# Side-chain changes in a nanobody against a Vibrio AraC-type protein

The target was an AraC-type DNA-binding domain-containing protein from Vibrio.

Target sequence: MHYAISHTTLEQEFLHITPRRKLLKHTLLHVKEGLVLVKLGKQEYAIEPGSSFWLPFNALCSLTYFPNSKVEKVDVSCRVTTPMPAQGGYVQLNELCQAIVTRLGDHTSNEQAKAELLAVLRTEFSSMAPKLRQSKLNALVNQWHWDILDSALSREQQLVLKMREASKMMLSGKKRPQVIEQLFDGDEITFTQLEAVLLGK

Starting nanobody: QVQLQESGGGLVQAGGSLRLSCAASGYTSSFLQAGWYRQAPGKEREFVAAIRKRGRTKYADSVKGRFTISRDNAKNTVYLQMNSLKPEDTAVYYCAALVSYLDLDDYWGQGTQVTVSS

Folding the sequences together gives this model.
Amino acid sequence: MHYAISHTTLEQEFLHITPRRKLLKHTLLHVKEGLVLVKLGKQEYAIEPGSSFWLPFNALCSLTYFPNSKVEKVDVSCRVTTPMPAQGGYVQLNELCQAIVTRLGDHTSNEQAKAELLAVLRTEFSSMAPKLRQSKLNALVNQWHWDILDSALSREQQLVLKMREASKMMLSGKKRPQVIEQLFDGDEITFTQLEAVLLGK
Amino acid sequence: QVQLQESGGGLVQAGGSLRLSCAASGYTSSFLQAGWYRQAPGKEREFVAAIRKRGRTKYADSVKGRFTISRDNAKNTVYLQMNSLKPEDTAVYYCAALVSYLDLDDYWGQGTQVTVSS
């Protein structure tokens, strides 16, 4: 059965990075816990707890879910006739939308009640005005590079981004010893421990 | 426990030089990154210079060309050579080090006063 609108709670214990791909559905992300980064165009945008972000159908993006992230995700079929915002960006959910997202996230509604709540969200989403904006955190993430010496990001955030870089290098074909040498000064024991803690490996 | 102790601060005339030292105790021969920060009265602490385990360095624009960070692996010591000192370099200088990716707390020294008179 193909649903016009659906809800999923994503709980990411470990760092999870999606490939850079065009979205097949419109997506609203509401971050409850942790941190999610959205790479959209040339910029990354941080979605902090309590923030919501709209990604329209066909948006070319990648997502980074930091360890211990909890996200409410609402997908809308690209075939719904209700016009959806064509721009990606931050959205301020009104009180109705926020209450519905919270109710869906407690997983206590039967299927009929969920369908009714989602139908209300579908209508409400058409009037959203997503906006891309900068923040201090966005600036720090966009300035960050694995060899940076003077970043104001926390050491924990920098370590997660460093492990993301390691994953990206290996997916692009670099050999494990070369990645460890470049990013972790050849310390294979430490890297293996970080893979377990941050990647679940 | 890693402990950092700065030395080499003092009073110097403008145009003069000082060499700061940061000695690590508690065996830290493999610190990943060490750096110098400074704080003038009434101002926020600011980055001065850093050196990575493999020797890569970074300097604040305000000190580029005048200050040089280095390390002596045999002594577990990080140095800041400060040349062509200006009154605006007057501050307490702090050494900081990151020693492990598994222990993400930075270690800090207590600071050493540098005063540059005009």
């Amino acid at each position: 059965m193909h649903y016009a609108i659906s809800h999923t709670t994503l709980e990411q214990e470990f760092l999870h990075i999606t490939p850079r791909r065009k979205l097949l559905k419109h997506t609203l992300l509401h971050v409850k816990e942790g941190l999610v980064l959205v790479k959209l165009g040339k910029q990354e945008y941080a979605i902090e707890p309590g923030s919501s972000f709209w990604l329209p159908f066909n948006a070319l993006c990648s997502l980074t879910y930091f360890p211990n992230s909890k996200v409410e995700k609402v997908d809308v079929s690209c075939r719904v006739t209700t016009p959806m915002p064509a721009q990606g960006g931050y959205v301020q959910l009104n009180e109705l939308c926020q209450a519905i997202v919270t109710r869906l996230g407690d997983h206590t509604s039967n299927e009929q009640a969920k369908a009714e709540l989602l139908a209300v969200l579908r209508t409400e989403f058409s009037s959203m005005a997503p906006k891309l904006r900068q923040s201090k955190l966005n600036a720090l993430v966009n300035q960050w590079h694995w060899d940076i010496l003077d970043s104001a990001l926390s050491r924990e955030q920098q370590l997660v981004l460093k492990m993301r870089e390691a994953s990206k290098m290996m997916l692009s074909g670099k050999k494990r010893p070369q990645v460890i040498e470049q990013l972790f000064d050849g310390d294979e024991i430490t890297f293996t421990q970080l893979e377990a803690v941050l990647l679940g490996k | 426990q890693v402990q950092l102790q700065e030395s080499g601060g003092g009073l110097v005339q403008a145009g003069g030089s000082l060499r700061l030292s940061c000695a690590a105790s508690g065996y830290t021969s493999s610190f990943l990154q060490a750096g110098w920060y400074r704080q003038a009265p009434g101002k926020e602490r600011e980055f001065v210079a850093a050196i990575r385990k493999r020797g890569r360095t970074k300097y604040a624009d305000s000190v580029k060309g005048r200050f040089t960070i280095s390390r002596d692996n045999a002594k577990n010591t990080v140095y800041l050579q400060m040349n062509s000192l200006k009154p605006e370099d007057t501050a307490v200088y702090y050494c900081a080090a990151l020693v492990s990716y598994l222990d993400l707390d930075d270690y800090w020294g207590q600071g050493t006063q540098v005063t540059v008179s005009s």

All structures and binding outcomes were computed predictions, not laboratory measurements.

## Q to D at position 33, K to I at position 58

With D33 in CDR1 and I58 in CDR2, predicted binding was reduced relative to the starting baseline. Binder Q33 had packed against target L149 and hydrogen-bonded to its backbone, whereas D33 formed a salt bridge with target R155. Binder I58 still met target L149 but lost D150. The new charge pair apparently did not repay these losses.

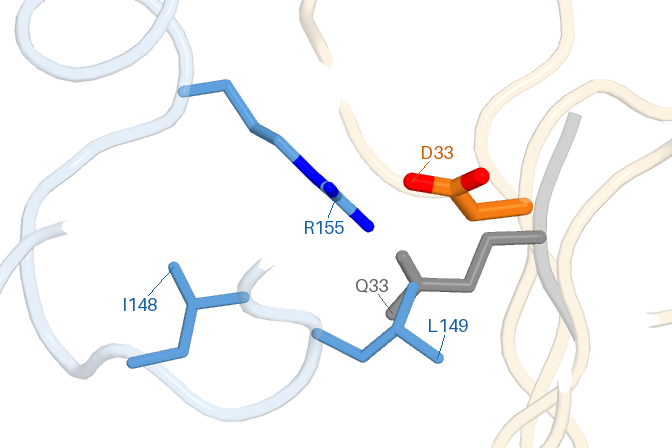
Q to D at position 33, with the old side chain gray, the new one orange, and target I148, L149 and R155 blue. Each close-up shows one of several predicted models, with close polar atoms joined by dashes; the text follows the consensus of the predictions, so the two can differ.

## Y to Q at position 101, D to Y at position 106

The modelled interface deteriorated with these CDR3 changes. Binder Q101 lost the tyrosine's contact with target L159 but kept a hydrogen bond to K162 and added others to D185 and R155. The damage may instead have come from binder Y106, which gave up the salt bridge to target R155.

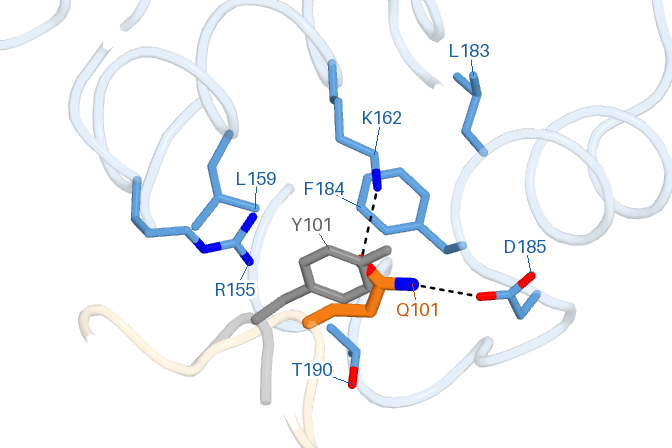
Y to Q at position 101, beside target L159, K162, F184 and D185.

## A to T at position 50, R to K at position 52

This CDR2 pair was predicted to be very damaging. Binder A50 and R52 had rested against target L149, and R52 had also paired with target D147. The candidate could not be placed reliably, so no new contacts explained the loss.

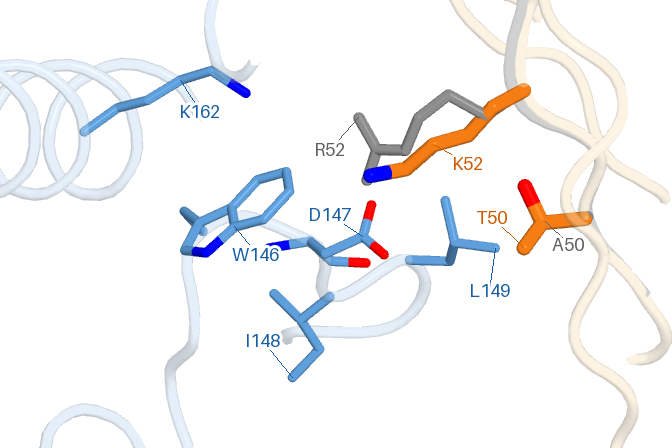
A to T at position 50 and R to K at position 52, overlaid on the baseline pose near target D147 and L149.

## R to T at position 52, L to E at position 104

The candidate carrying T52 and E104 was predicted to bind more weakly. Threonine kept contact with target L149 but lacked the charge to pair with D147. In CDR3, leucine had lain against target R155, E156 and L159, while glutamate only grazed R155.

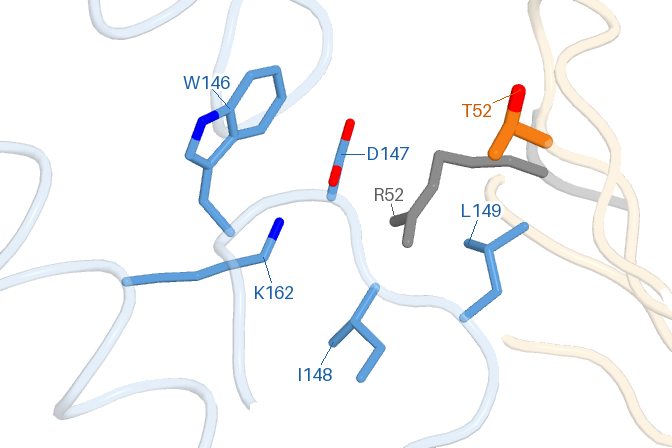
R to T at position 52, near target D147, L149 and K162.

## K to L at position 58, Y to L at position 101

Introducing both leucines greatly reduced predicted binding. Binder K58 had touched target L149 and D150, and binder Y101 had hydrogen-bonded to target K162. Leucine's side chain cannot make that bond, but the modelled arrangement was too uncertain to establish a cause.

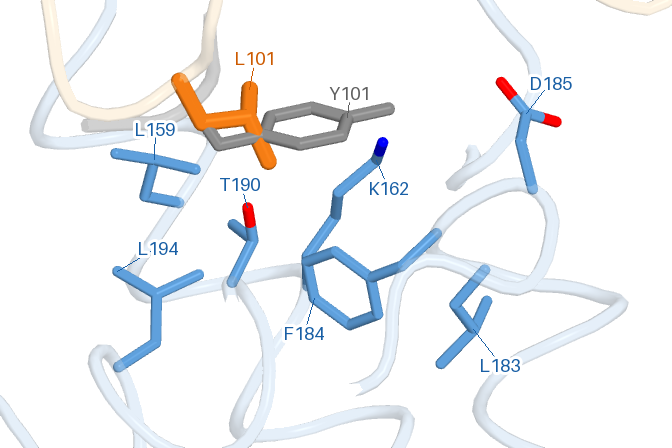
Y to L at position 101, among target L159, K162, F184 and T190.

## L to E at position 32, L to P at position 104

The predicted effect of E32 with P104 was strongly negative, and no dependable pose emerged. Binder L32, in CDR1, had only brushed target D185, while binder L104 lay against the target's R155 helix. Proline may have distorted CDR3, or glutamate may have repelled target D185.

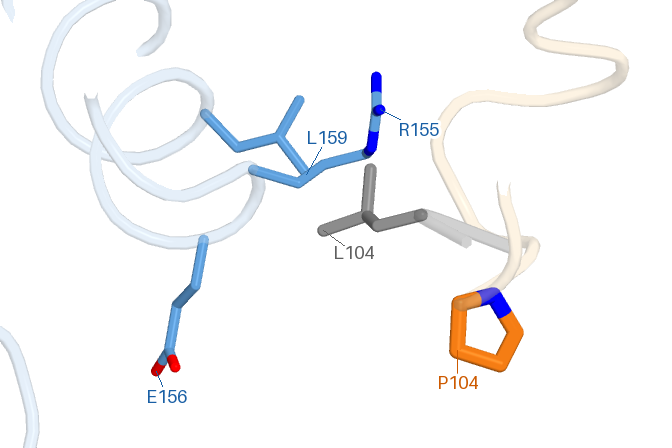
L to P at position 104, beside target R155, E156 and L159.

## Y to F at position 101, D to E at position 103

These conservative CDR3 changes improved the modelled interface, and both entered the baseline. Lacking the hydroxyl, binder F101 packed against target K162 instead of hydrogen-bonding to it, and kept contact with target F184. Binder E103 just reached target R155, where aspartate had found no steady partner. Elsewhere, binder R52 gained a salt bridge to target D185, which may have contributed.

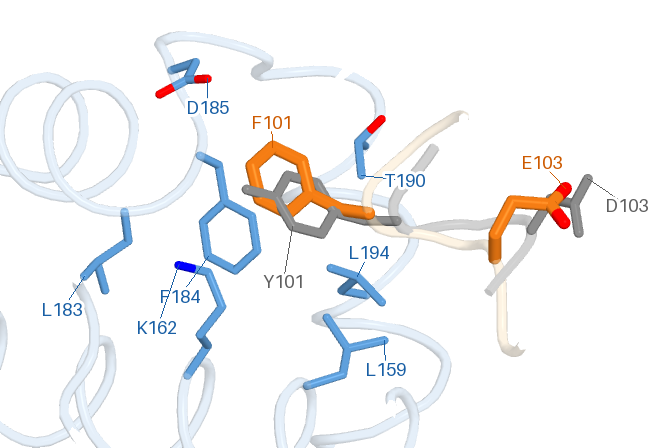
Y to F at position 101 and D to E at position 103, with target K162, F184 and D185.

## A to K at position 50, D to Q at position 106

Against the new baseline, the K50 and Q106 candidate was predicted to bind far more weakly. Its placement was uncertain, but lysine may have crowded target L149 where alanine had fitted, and glutamine removed the charge that paired with target R155.

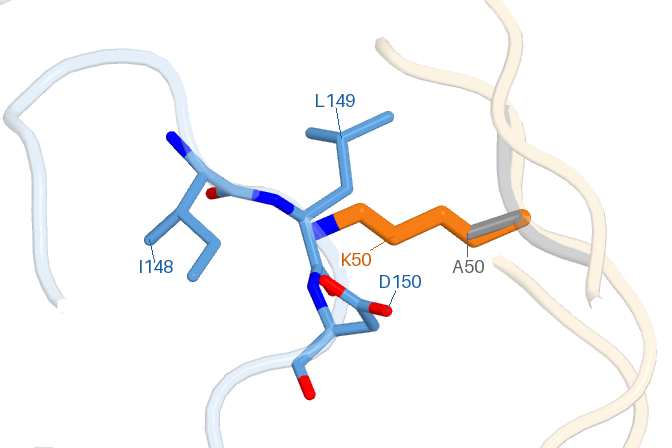
A to K at position 50, overlaid on the baseline pose near target I148, L149 and D150.

## L to R at position 98, D to N at position 106

With R98 and N106 in CDR3, the modelled interface deteriorated sharply, leaving no trustworthy pose. Both original residues had engaged target R155, leucine through packing and aspartate through a salt bridge. Adding a positive charge while removing a negative one plausibly repelled that arginine.

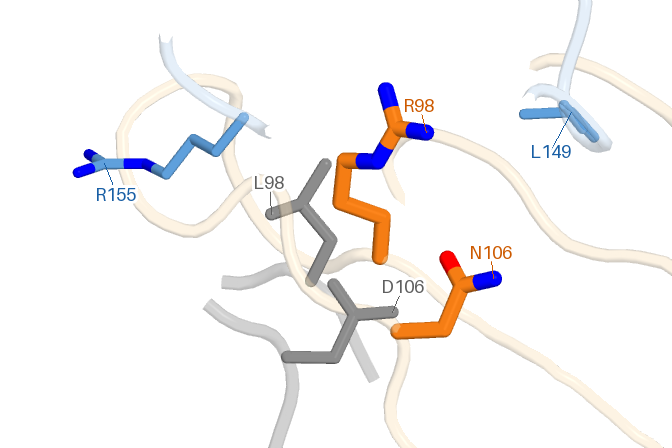
L to R at position 98 and D to N at position 106, near target L149 and R155.

## Q to Y at position 33, L to H at position 104

Together, Y33 and H104 were predicted to be highly damaging. Binder Q33 had held the backbone of target L149, and binder L104 had touched target E156. The rings may have fitted poorly, although no reliable structure showed this.

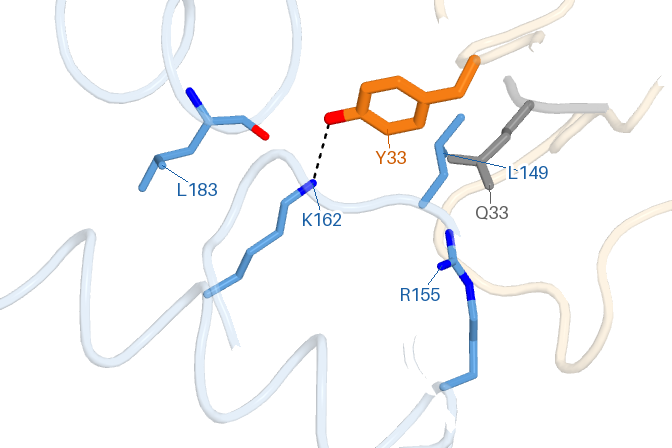
Q to Y at position 33, near target L149, R155 and K162.

## R to H at position 56, E to D at position 103

Predicted binding was reduced when H56 accompanied a return to D103. In CDR2, binder R56 had gripped target D147 through a salt bridge and a backbone hydrogen bond, whereas histidine merely skimmed target L149. That loss probably mattered more than the faint contact of binder E103 with target R155.

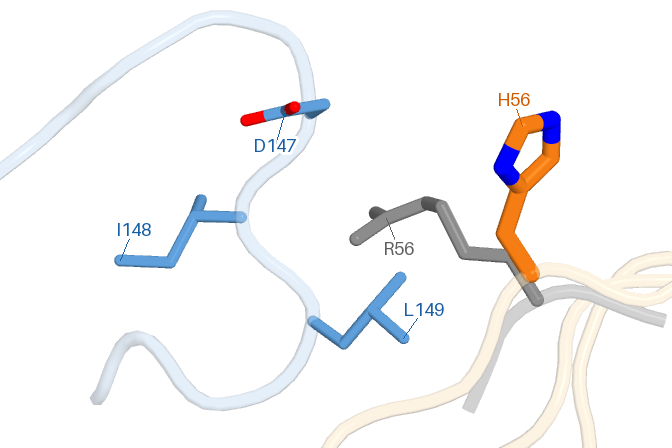
R to H at position 56, beside target D147, I148 and L149.

## R to K at position 56, L to R at position 98

Combining K56 with R98 had a strongly negative predicted effect. Lysine preserved the interactions with target D147. Binder R98 still packed against target R155 but brought like charges together, making it the likelier cause.

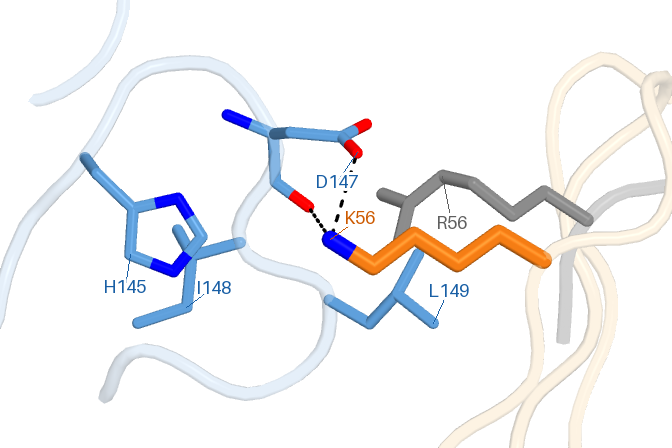
R to K at position 56, near target H145 and D147.

## T to V at position 57, D to N at position 106

The V57 and N106 candidate was predicted to bind much more weakly and had no clear placement. Binder T57, in CDR2, had scarcely reached target L149, so suspicion fell on losing the salt bridge between binder D106 and target R155.

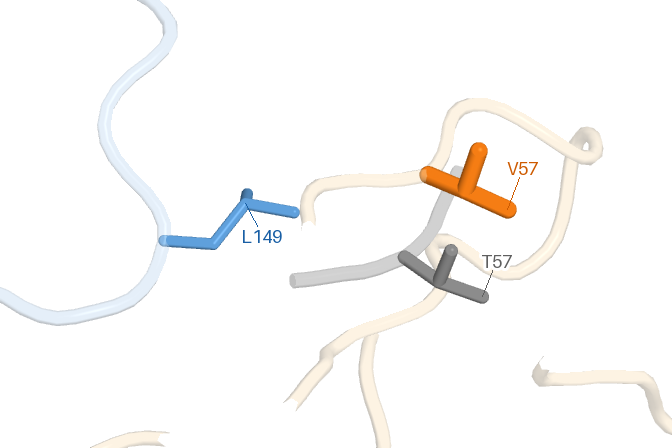
T to V at position 57, beside target L149.

## R to H at position 52, D to E at position 106

The modelled interface deteriorated with H52 and E106. Histidine stayed against target L149 but replaced the salt bridge to D185 with a hydrogen bond. Glutamate lost target R155 despite keeping the charge, suggesting that side-chain length also mattered.

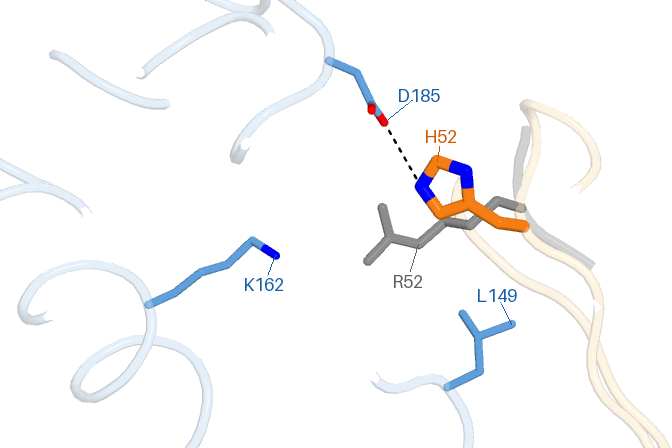
R to H at position 52, near target L149, K162 and D185.

## Q to L at position 33, F to Q at position 101

Predicted binding was improved by L33 with Q101, and this candidate became the baseline. Leucine gave up the backbone hydrogen bond to target L149 and packed against both D147 and L149. Glutamine, unlike phenylalanine, hydrogen-bonded to target K162, D185 and the F184 backbone, while packing against F184 and T190.

The pose shifted: binder A50 and R52 left target L149, and framework Y37 came against it, bonding to its backbone. Neither change could be credited alone, but the earlier loss with binder Q101 now looked more attributable to its companion Y106, or to the absence of L33.

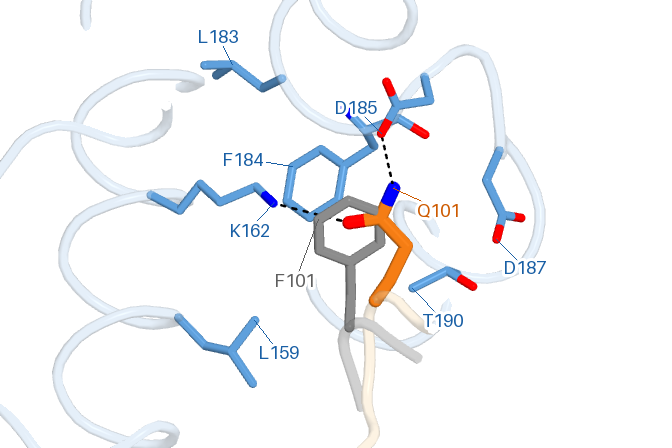
F to Q at position 101, among target K162, F184, D185 and T190.

## K to R at position 58, L to R at position 98

These arginines were predicted to be severely damaging. Binder K58 had packed against target H145, D147 and I148. Its replacement formed a salt bridge with D147, while binder R56 lost its own. Binder R98 kept the leucine's contact with target L149 and bonded to the I148 backbone, but again sat near target R155, where repulsion may have outweighed the gains.

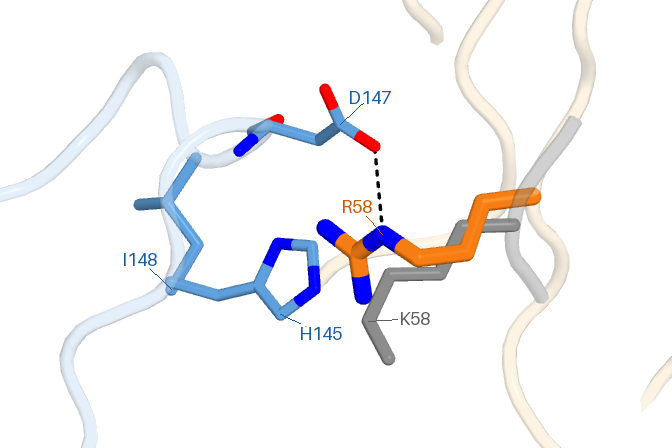
K to R at position 58, beside target H145, D147 and I148.

## The final design and what the predictions favored

The best design carried Q to L at position 33, Y to Q at position 101 and D to E at position 103. It was predicted to bind far more tightly than the start, with moderate confidence in the modelled interface.

Final nanobody: QVQLQESGGGLVQAGGSLRLSCAASGYTSSFLLAGWYRQAPGKEREFVAAIRKRGRTKYADSVKGRFTISRDNAKNTVYLQMNSLKPEDTAVYYCAALVSQLELDDYWGQGTQVTVSS

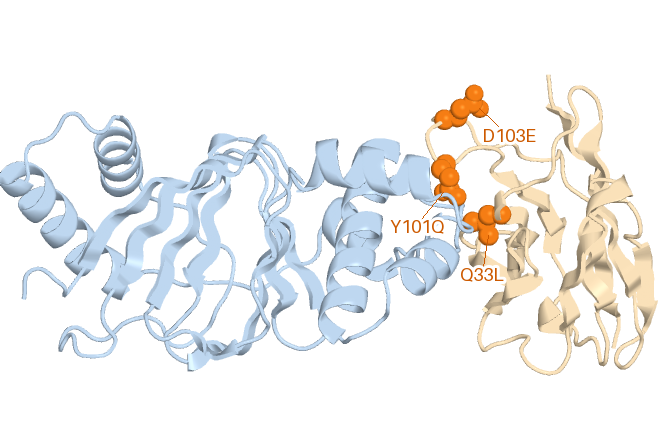
The final complex, with the target pale blue, the binder pale orange and side chains differing from the start as orange spheres.

Along the target loop from H145 to D150, the predictions favored nonpolar or aromatic packing from binder L33, Y37, F47, L98 and W108, supported by K58. They also favored arginines facing the target's acids: binder R52 and R56 at D147, R52 at D185, R54 at E181 and R45 at D150. Alongside binder L33, a polar Q101 suited target K162 and D185, while binder leucines 102 and 104 covered target T190, L194 and R155.

The predictions consistently disfavored arginine at binder position 98, near target R155. Candidates replacing binder A50, R52, R56, K58, L104 or D106 also always fared worse, although changes came in pairs and neither A50 nor D106 featured in the final contacts. Overall, they favored nonpolar contact around target L149, positive charge toward its acids, and no added positive charge beside its R155.